# Side-chain swaps in a nanobody against a lipoyl-binding domain

The target is a lipoyl-binding domain-containing protein from Vagococcus acidifermentans, and the sequence used may be a single domain of it. The site is a largely acidic surface made of β-strands and adjoining loops. The binder is a 125-residue nanobody, numbered sequentially along its chain and not by an antibody scheme. All structures and changes in binding described here come from calculation, and none from experiment.

Target: MNDMKQQVTYPQLSQKSDKGMLVAWHKEVGQPVTAGEVLYEVETEKAVHQIESLYSGILAEVLKEEGEELTNGDILALIEEVVS

Starting nanobody: QVQLVESGGGSVQAGGSLRLSCAASGYTSRIRVYGWFRQAPGKEREGVAALRTYFGVTYYADSVKGRFTVSLDNAKNTVYLQMNSLKPEDTALYYCAASFKVTDEYLDEPSYEYWGQGTQVTVSA

Backbone model:
């Protein structure tokens, strides 16, 4: 794993979250991602949430697939910052 | 595509019970929500119960709470509607529905992409 890549983790922003299920990716590997864009959707017991990316760059890897369970601390994807 | 086949309808007297089944086939691992709907003569089709497949969370219309129970047998890809304490106003054509998407409106007809052809339930006074 390259130290320059940003890790997309579950939960993304804060406190422990309920178990989730990855519903959908809104980006594919190789596509650009802008901070604030919806990156994926997760189903929890209470609701479905659209999760915005914290980072801008290229979606370099996807480590969880649609239909997979998400638990606290899981890394879902890697975003590589663009260096020009 | 998904196919849904309902069964278990019939005639009962008020206070009786029936258990409806809905056998699902085709892409069943992608189904995120099952719903049961009903349509009485001259009325619009209304949501009765729903079940989210991953977490098993259930939802009921107020008119059936405490009397109807929705359940899922994942091994058979079959969803059930147990209907107890039936009333004449429960008389309707009952439909099974399925969606690949979880929404906030589980008893709302547009939330569902796939529909069965229905099974008749008739409750005599």
């Amino acid at each position: 794993m390259n130290d320059m890549k940003q890790q997309v983790t579950y939960p993304q922003l804060s406190q422990k979250s309920d178990k989730g299920m990855l519903v959908a990716w809104h980006k594919e590997v190789g596509q650009p991602v802008t901070a604030g864009e919806v990156l994926y959707e997760v189903e929890t017991e209470k609701a479905v949430h659209q999760i915005e990316s914290l980072y801008s760059g290229i979606l370099a890897e996807v480590l969880k697939e649609e239909g997979e369970e998400l638990t606290n601390g899981d890394i879902l994807a890697l975003i590589e910052e663009v260096v020009s | 595509q998904v196919q849904l086949v309902e069964s278990g309808g019939g005639s009962v007297q008020a206070g009786g019970s029936l258990r409806l089944s809905c056998a699902a086939s085709g892409y069943t691992s992608r189904i995120r929500v099952y719903g049961w709907f009903r349509q009485a003569p001259g009325k619009e089709r209304e949501g009765v119960a729903a079940l989210r497949t991953y977490f098993g969370v259930t939802y009921y219309a107020d008119s059936v709470k405490g009397r109807f129970t929705v359940s899922l047998d994942n091994a058979k890809n079959t969803v059930y509607l147990q209907m107890n304490s039936l009333k004449p106003e429960d008389t309707a054509l009952y439909y099974c529905a399925a969606s690949f998407k979880v929404t906030d409106e589980y008893l709302d007809e547009p939330s569902y992409e796939y529909w069965g052809q229905g099974t008749q339930v008739t409750v005599s006074a």

In the starting model, R32 of the nanobody's CDR1 rests on target M21. In CDR2, R52 forms a salt bridge with target E43 and hydrogen-bonds to the backbone of T44 and E45. Y54 lies against target M21 and E69 and hydrogen-bonds to the latter, while F55 covers target G20 and E43 through E45. In CDR3, V102 meets target E43 and V48. Each variant is built from, and compared with, the best design so far, called the reference.

1. The first variant combines V57Y in CDR2 with V102P in CDR3, and predicted affinity falls. In the reference, V57 only grazes target E45, while V102 sits against target E43 and V48. The variant cannot be placed reliably on the target, so its contacts are unknown. Tyrosine adds bulk and proline restricts the backbone, and either could be responsible. Neither swap is kept.

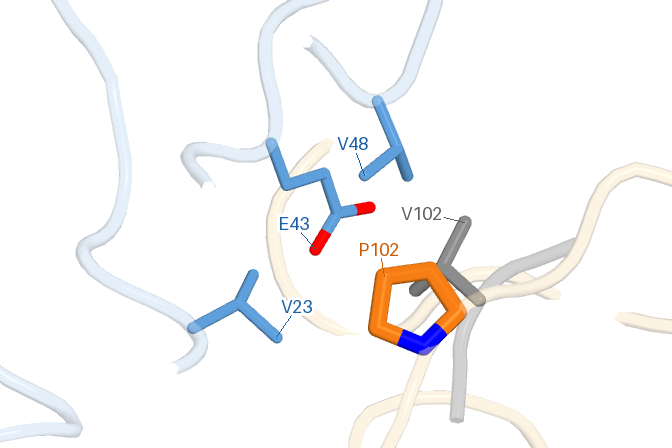
V102P beside target V23, E43 and V48, with the old side chain in gray, the new one in orange and target residues in blue. Throughout, dashed lines are the polar contacts of just the one model drawn; the description keeps to bonds found in a majority of the models.

2. The CDR2 swap F55W is predicted to be harmful. Phenylalanine lies across target G20, E43, T44 and E45, but with tryptophan no dependable binding arrangement emerges. Glycine has no side chain and lets a ring come close to the backbone, so the larger indole may not fit the same space. F55 stays.

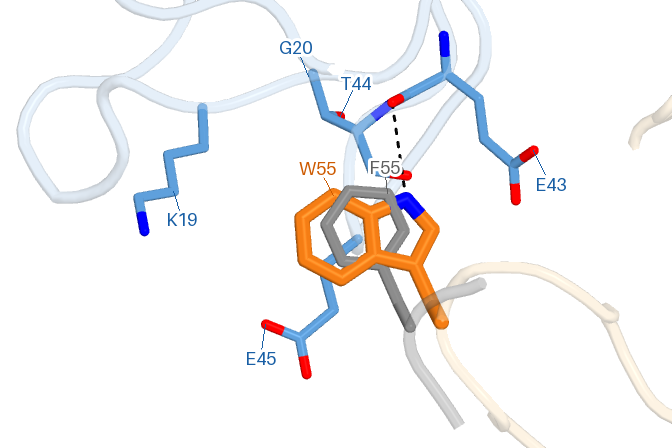
F55W with target K19, G20, E43, T44 and E45.

3. With V57Y and the CDR3 swap D104N, predicted affinity falls. V57 touches target E45 only lightly, and D104 has no lasting contact. The variant's position on the target is uncertain, so contacts cannot explain the loss. Suspicion rests on V57Y, which it shares with variant 1, and the reference is unchanged.

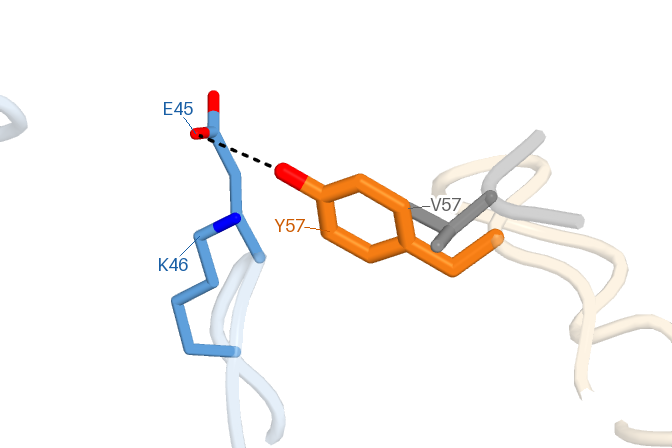
V57Y near target E45 and K46.

4. Pairing R52H with Y54F, both in CDR2, is predicted to be harmful and yields no trustworthy model of the complex. Histidine is shorter than arginine and mostly uncharged, making it a poor substitute in the salt bridge to target E43. Phenylalanine lacks the hydroxyl that tyrosine offers to target E69. Either loss could account for the result, and both swaps are dropped.

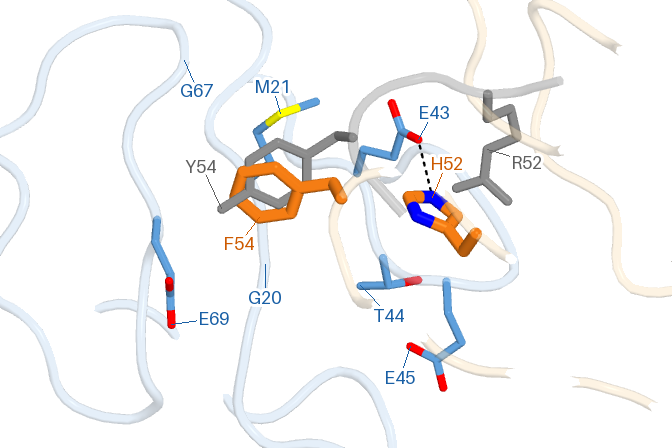
Y54F and R52H among target G20, M21, E43, T44, E45, G67 and E69.

5. When Y54F is joined instead by R32L in CDR1, predicted affinity falls. R32 and Y54 both lean on target M21 in the reference, but the variant finds no convincing placement. Leucine might suit a methionine neighbor, yet it removes a positive charge facing an acidic target. The missing tyrosine hydroxyl is the feature shared with variant 4, though neither variant isolates it. The reference stands.

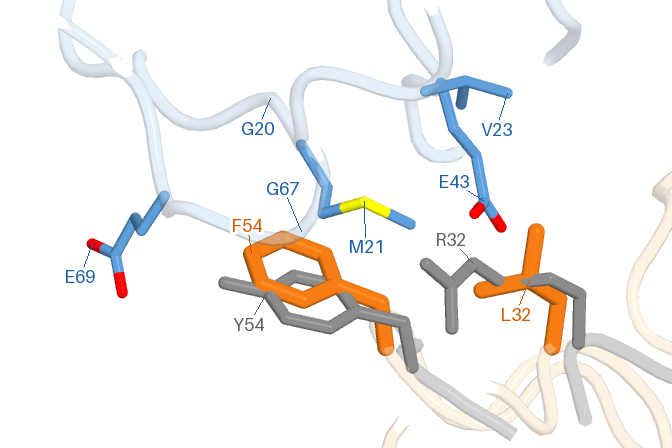
Y54F and R32L with target G20, M21, V23, E43, G67 and E69.

6. V102P alone is predicted to be harmless, leaving binding about where it was. Proline retains valine's contacts with target E43 and V48 and also reaches V23, so a compact nonpolar ring appears to fit here. This points further toward V57Y as the problem in variant 1. With no clear gain, the swap is not adopted.

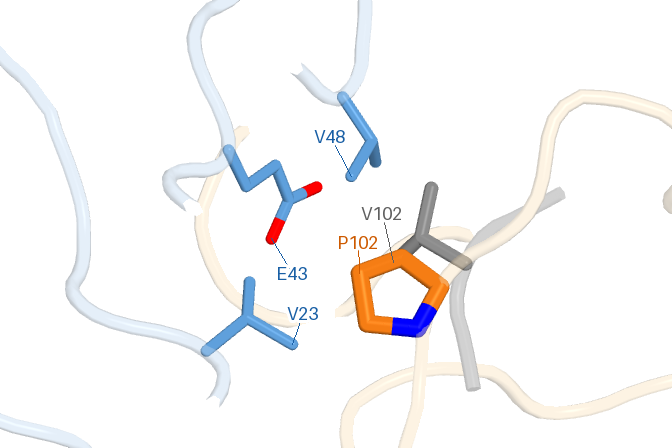
V102P alongside target V23, E43 and V48.

7. The CDR3 swaps K101R and D104N are together predicted to be helpful. Neither K101 nor D104 holds a steady contact in the reference. R101 now lies against target V23 and forms a salt bridge with E41, while N104 rests on target V48 and hydrogen-bonds to its backbone. Arginine's broad guanidinium group pairs well with a carboxylate. Asparagine removes a negative charge near an acidic surface and adds a hydrogen-bond donor. The credit cannot be divided, and both swaps enter the new reference.

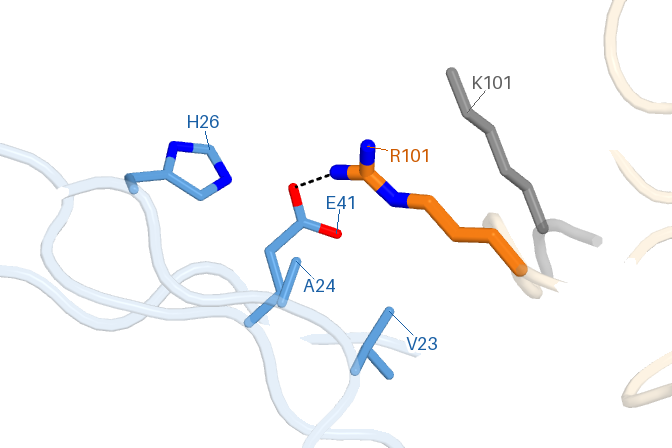
K101R with target V23, A24, H26 and E41.

8. Predicted affinity falls with F100H and N104E, both in CDR3. Position 100 makes no steady contact with either side chain. E104 loses asparagine's backbone hydrogen bond and merely brushes target A47 and V48, and R101 slips off target V23. A new salt bridge from nanobody R30 to target E66 does not compensate. The longer, negative side chain at 104 is a plausible cause, although F100H could also disturb the loop. Both are discarded.

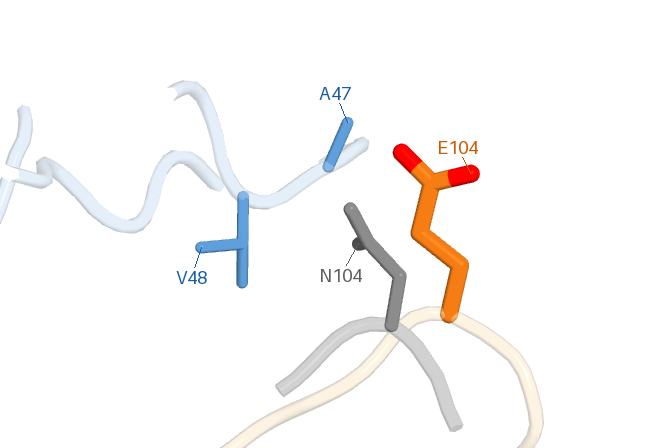
N104E next to target A47 and V48.

9. The CDR2 swap Y59N is predicted to be helpful. Tyrosine makes only a glancing contact with target K46, and asparagine makes no persistent contact at all. The gains lie elsewhere: F55 settles onto target G20, which it also meets in the starting model, and V57 packs against target E45. Removing a bulky ring at the edge of the interface may let CDR2 seat more closely. This variant becomes the reference.

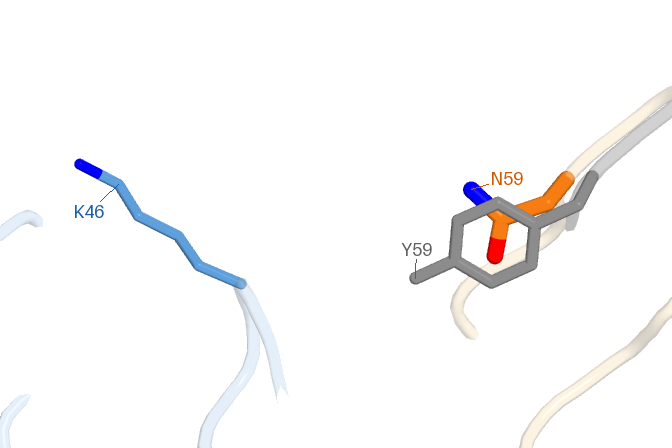
Y59N near target K46.

10. V57Y, now on its own, is predicted to be harmful. Valine sits against target E45, whereas tyrosine lies against K46 instead. R52 gains a hydrogen bond to the backbone of target K46, but an added contact need not mean a better fit. Together with variants 1 and 3, the result suggests that this position suits a small side chain better than a large ring. V57 is retained.

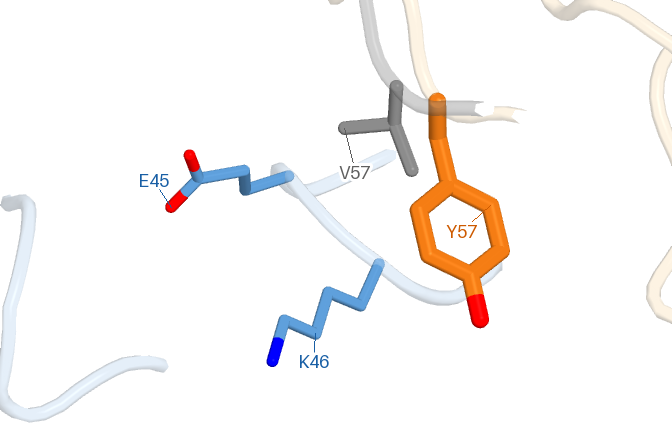
V57Y with target E45 and K46.

11. Combining F55H with V102F makes predicted affinity fall sharply. In the reference, F55 spans target K19, G20 and E43 through E45, and V102 meets target E43 and V48. No reliable complex is obtained for the variant. Histidine offers a smaller, more polar ring at 55, and phenylalanine may crowd a space that accepts valine or proline. The effects cannot be separated, and neither swap is kept.

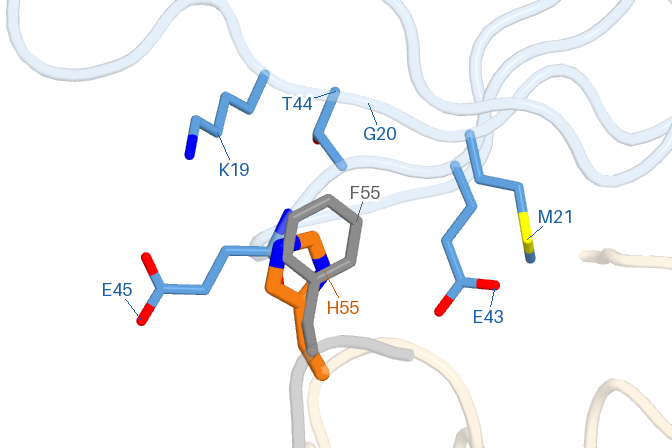
F55H among target K19, G20, M21, E43, T44 and E45.

12. R52L with N104D is predicted to be very harmful, and the nanobody's placement becomes uncertain. Leucine can supply neither arginine's salt bridge to target E43 nor its side-chain hydrogen bonds to the backbone of T44 and E45. Aspartate removes the amide at target V48 and restores a negative charge. Both swaps make the binder less positive, which probably suits this acidic site poorly. The reference holds.

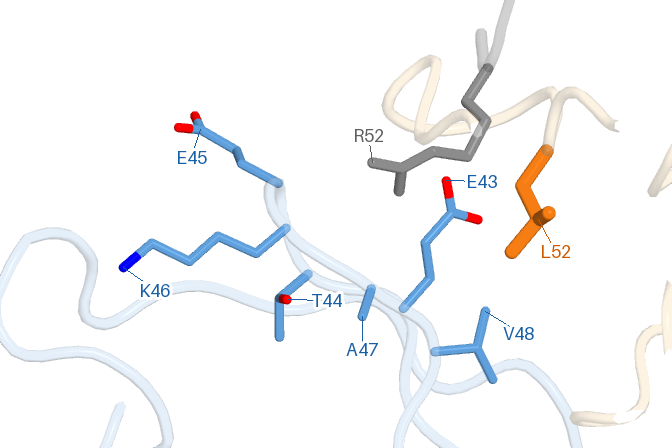
R52L with target E43, T44, E45, K46, A47 and V48.

13. With V102P and Y106V, both in CDR3, predicted affinity rises. As in variant 6, proline adds target V23 to the contacts with E43 and V48. Position 106 has no steady contact before or after. Since proline alone is neutral in the earlier background, the gain may come from Y106V, from the pair, or from proline bracing a loop that now carries R101 and N104. The contacts do not settle this. Both swaps pass into the reference.

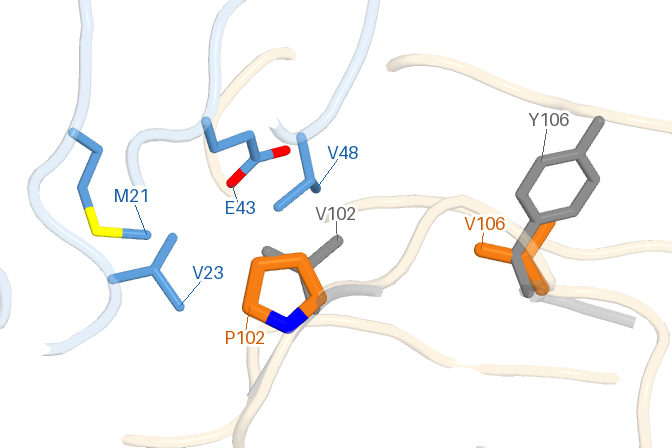
V102P and Y106V with target M21, V23, E43 and V48.

14. The single swap Y54L brings a steep fall in predicted affinity. Leucine still touches target M21 and also meets E43, but the hydrogen bond to E69 is gone. Neighboring F55 loses its hold on target K19 and G20. Tyrosine therefore seems both to anchor its hydroxyl on the glutamate and to help position the next ring, consistent with the losses in both Y54F variants. Y54 stays.

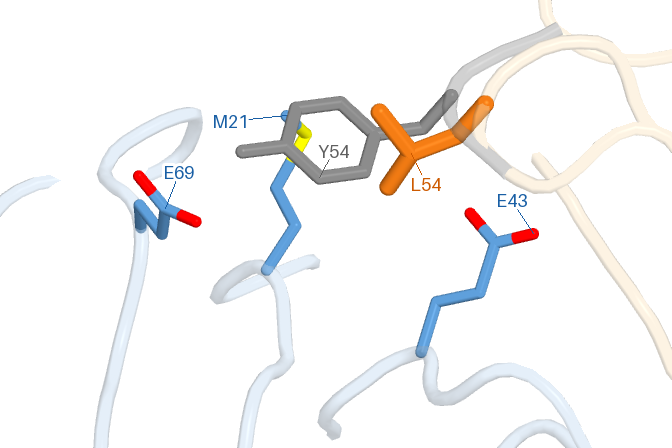
Y54L beside target M21, E43 and E69.

15. R52I alone is predicted to be strongly harmful. Arginine lies along target E43, pairs with its charge and hydrogen-bonds to the backbone of T44 and E45. With isoleucine, no credible complex is found. This isolates the position altered in variants 4 and 12, and suggests that it needs a long, positive hydrogen-bond donor. R52 is retained.

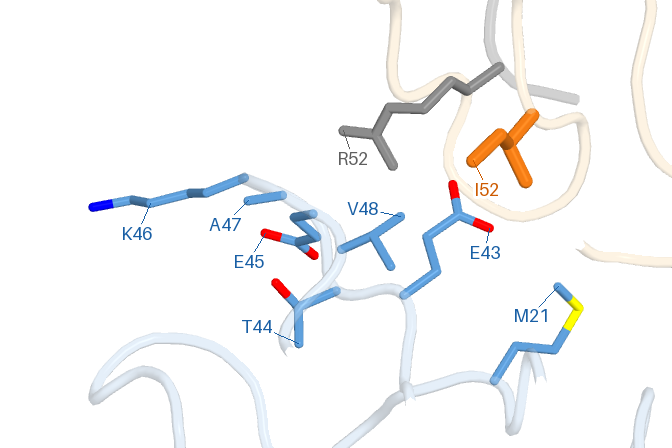
R52I with target M21, E43, T44, E45, K46, A47 and V48.

16. With F55L and R101Y, predicted affinity falls a long way. Of phenylalanine's broad footprint, leucine keeps only target E45. R101 in the reference rests on target V23, hydrogen-bonds to H26 and pairs with E41, whereas tyrosine just skims V23. Y54 gains contact with target G20 and E43, including a hydrogen bond to the G20 backbone, but this does not make up the loss. Either swap could be damaging, and neither is kept.

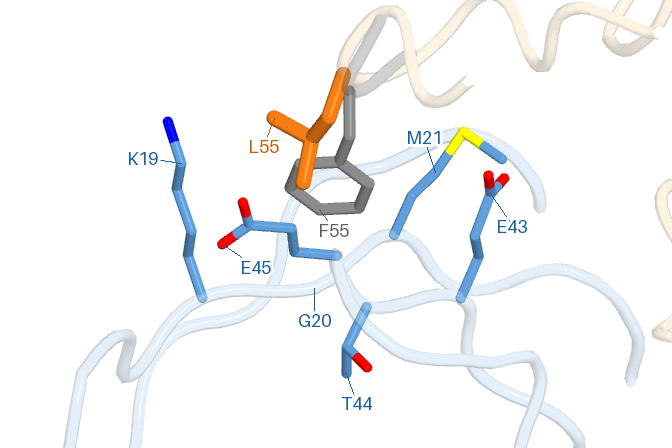
F55L among target K19, G20, M21, E43, T44 and E45.

The best design overall is variant 13, which carries Y59N, K101R, V102P, D104N and Y106V. Its predicted binding is far better than that of the starting nanobody, although the modelled interface is only moderately certain.

Final nanobody: QVQLVESGGGSVQAGGSLRLSCAASGYTSRIRVYGWFRQAPGKEREGVAALRTYFGVTNYADSVKGRFTVSLDNAKNTVYLQMNSLKPEDTALYYCAASFRPTNEVLDEPSYEYWGQGTQVTVSA

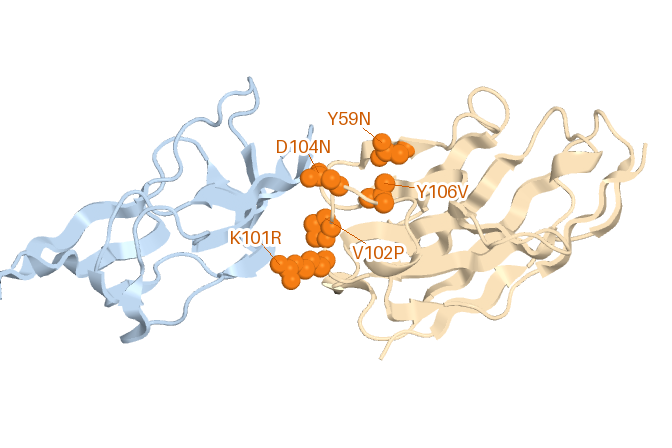
The whole final complex, with the target in pale blue, the nanobody in pale orange and side chains that differ from the start as orange spheres.

For this target, the predictions favor a binder that meets glutamates with hydrogen-bond donors and covers the surface between them with closely fitting side chains. CDR2 carries the core: arginine at 52 for target E43 and the adjoining backbone, tyrosine at 54 for M21 and E69, and phenylalanine at 55 across K19, G20 and E43 through E45. They also favor a small valine at 57 against target E45, and asparagine over tyrosine at 59. R32 remains on target M21, though its contribution is never isolated.

In CDR3, the favored combination is arginine at 101 for target V23, H26 and E41, compact proline or valine at 102, and neutral asparagine at 104 for the V48 backbone. Valine at 106 accompanies a gain without a steady contact. The predictions argue against nonpolar replacements for R52, leucine at 54 and larger rings at 55 or 57. Less firmly, because the evidence comes from paired swaps, they disfavor losing the Y54 hydroxyl, shrinking F55, placing an aromatic ring at 101 or 102, and putting a negative charge at 104.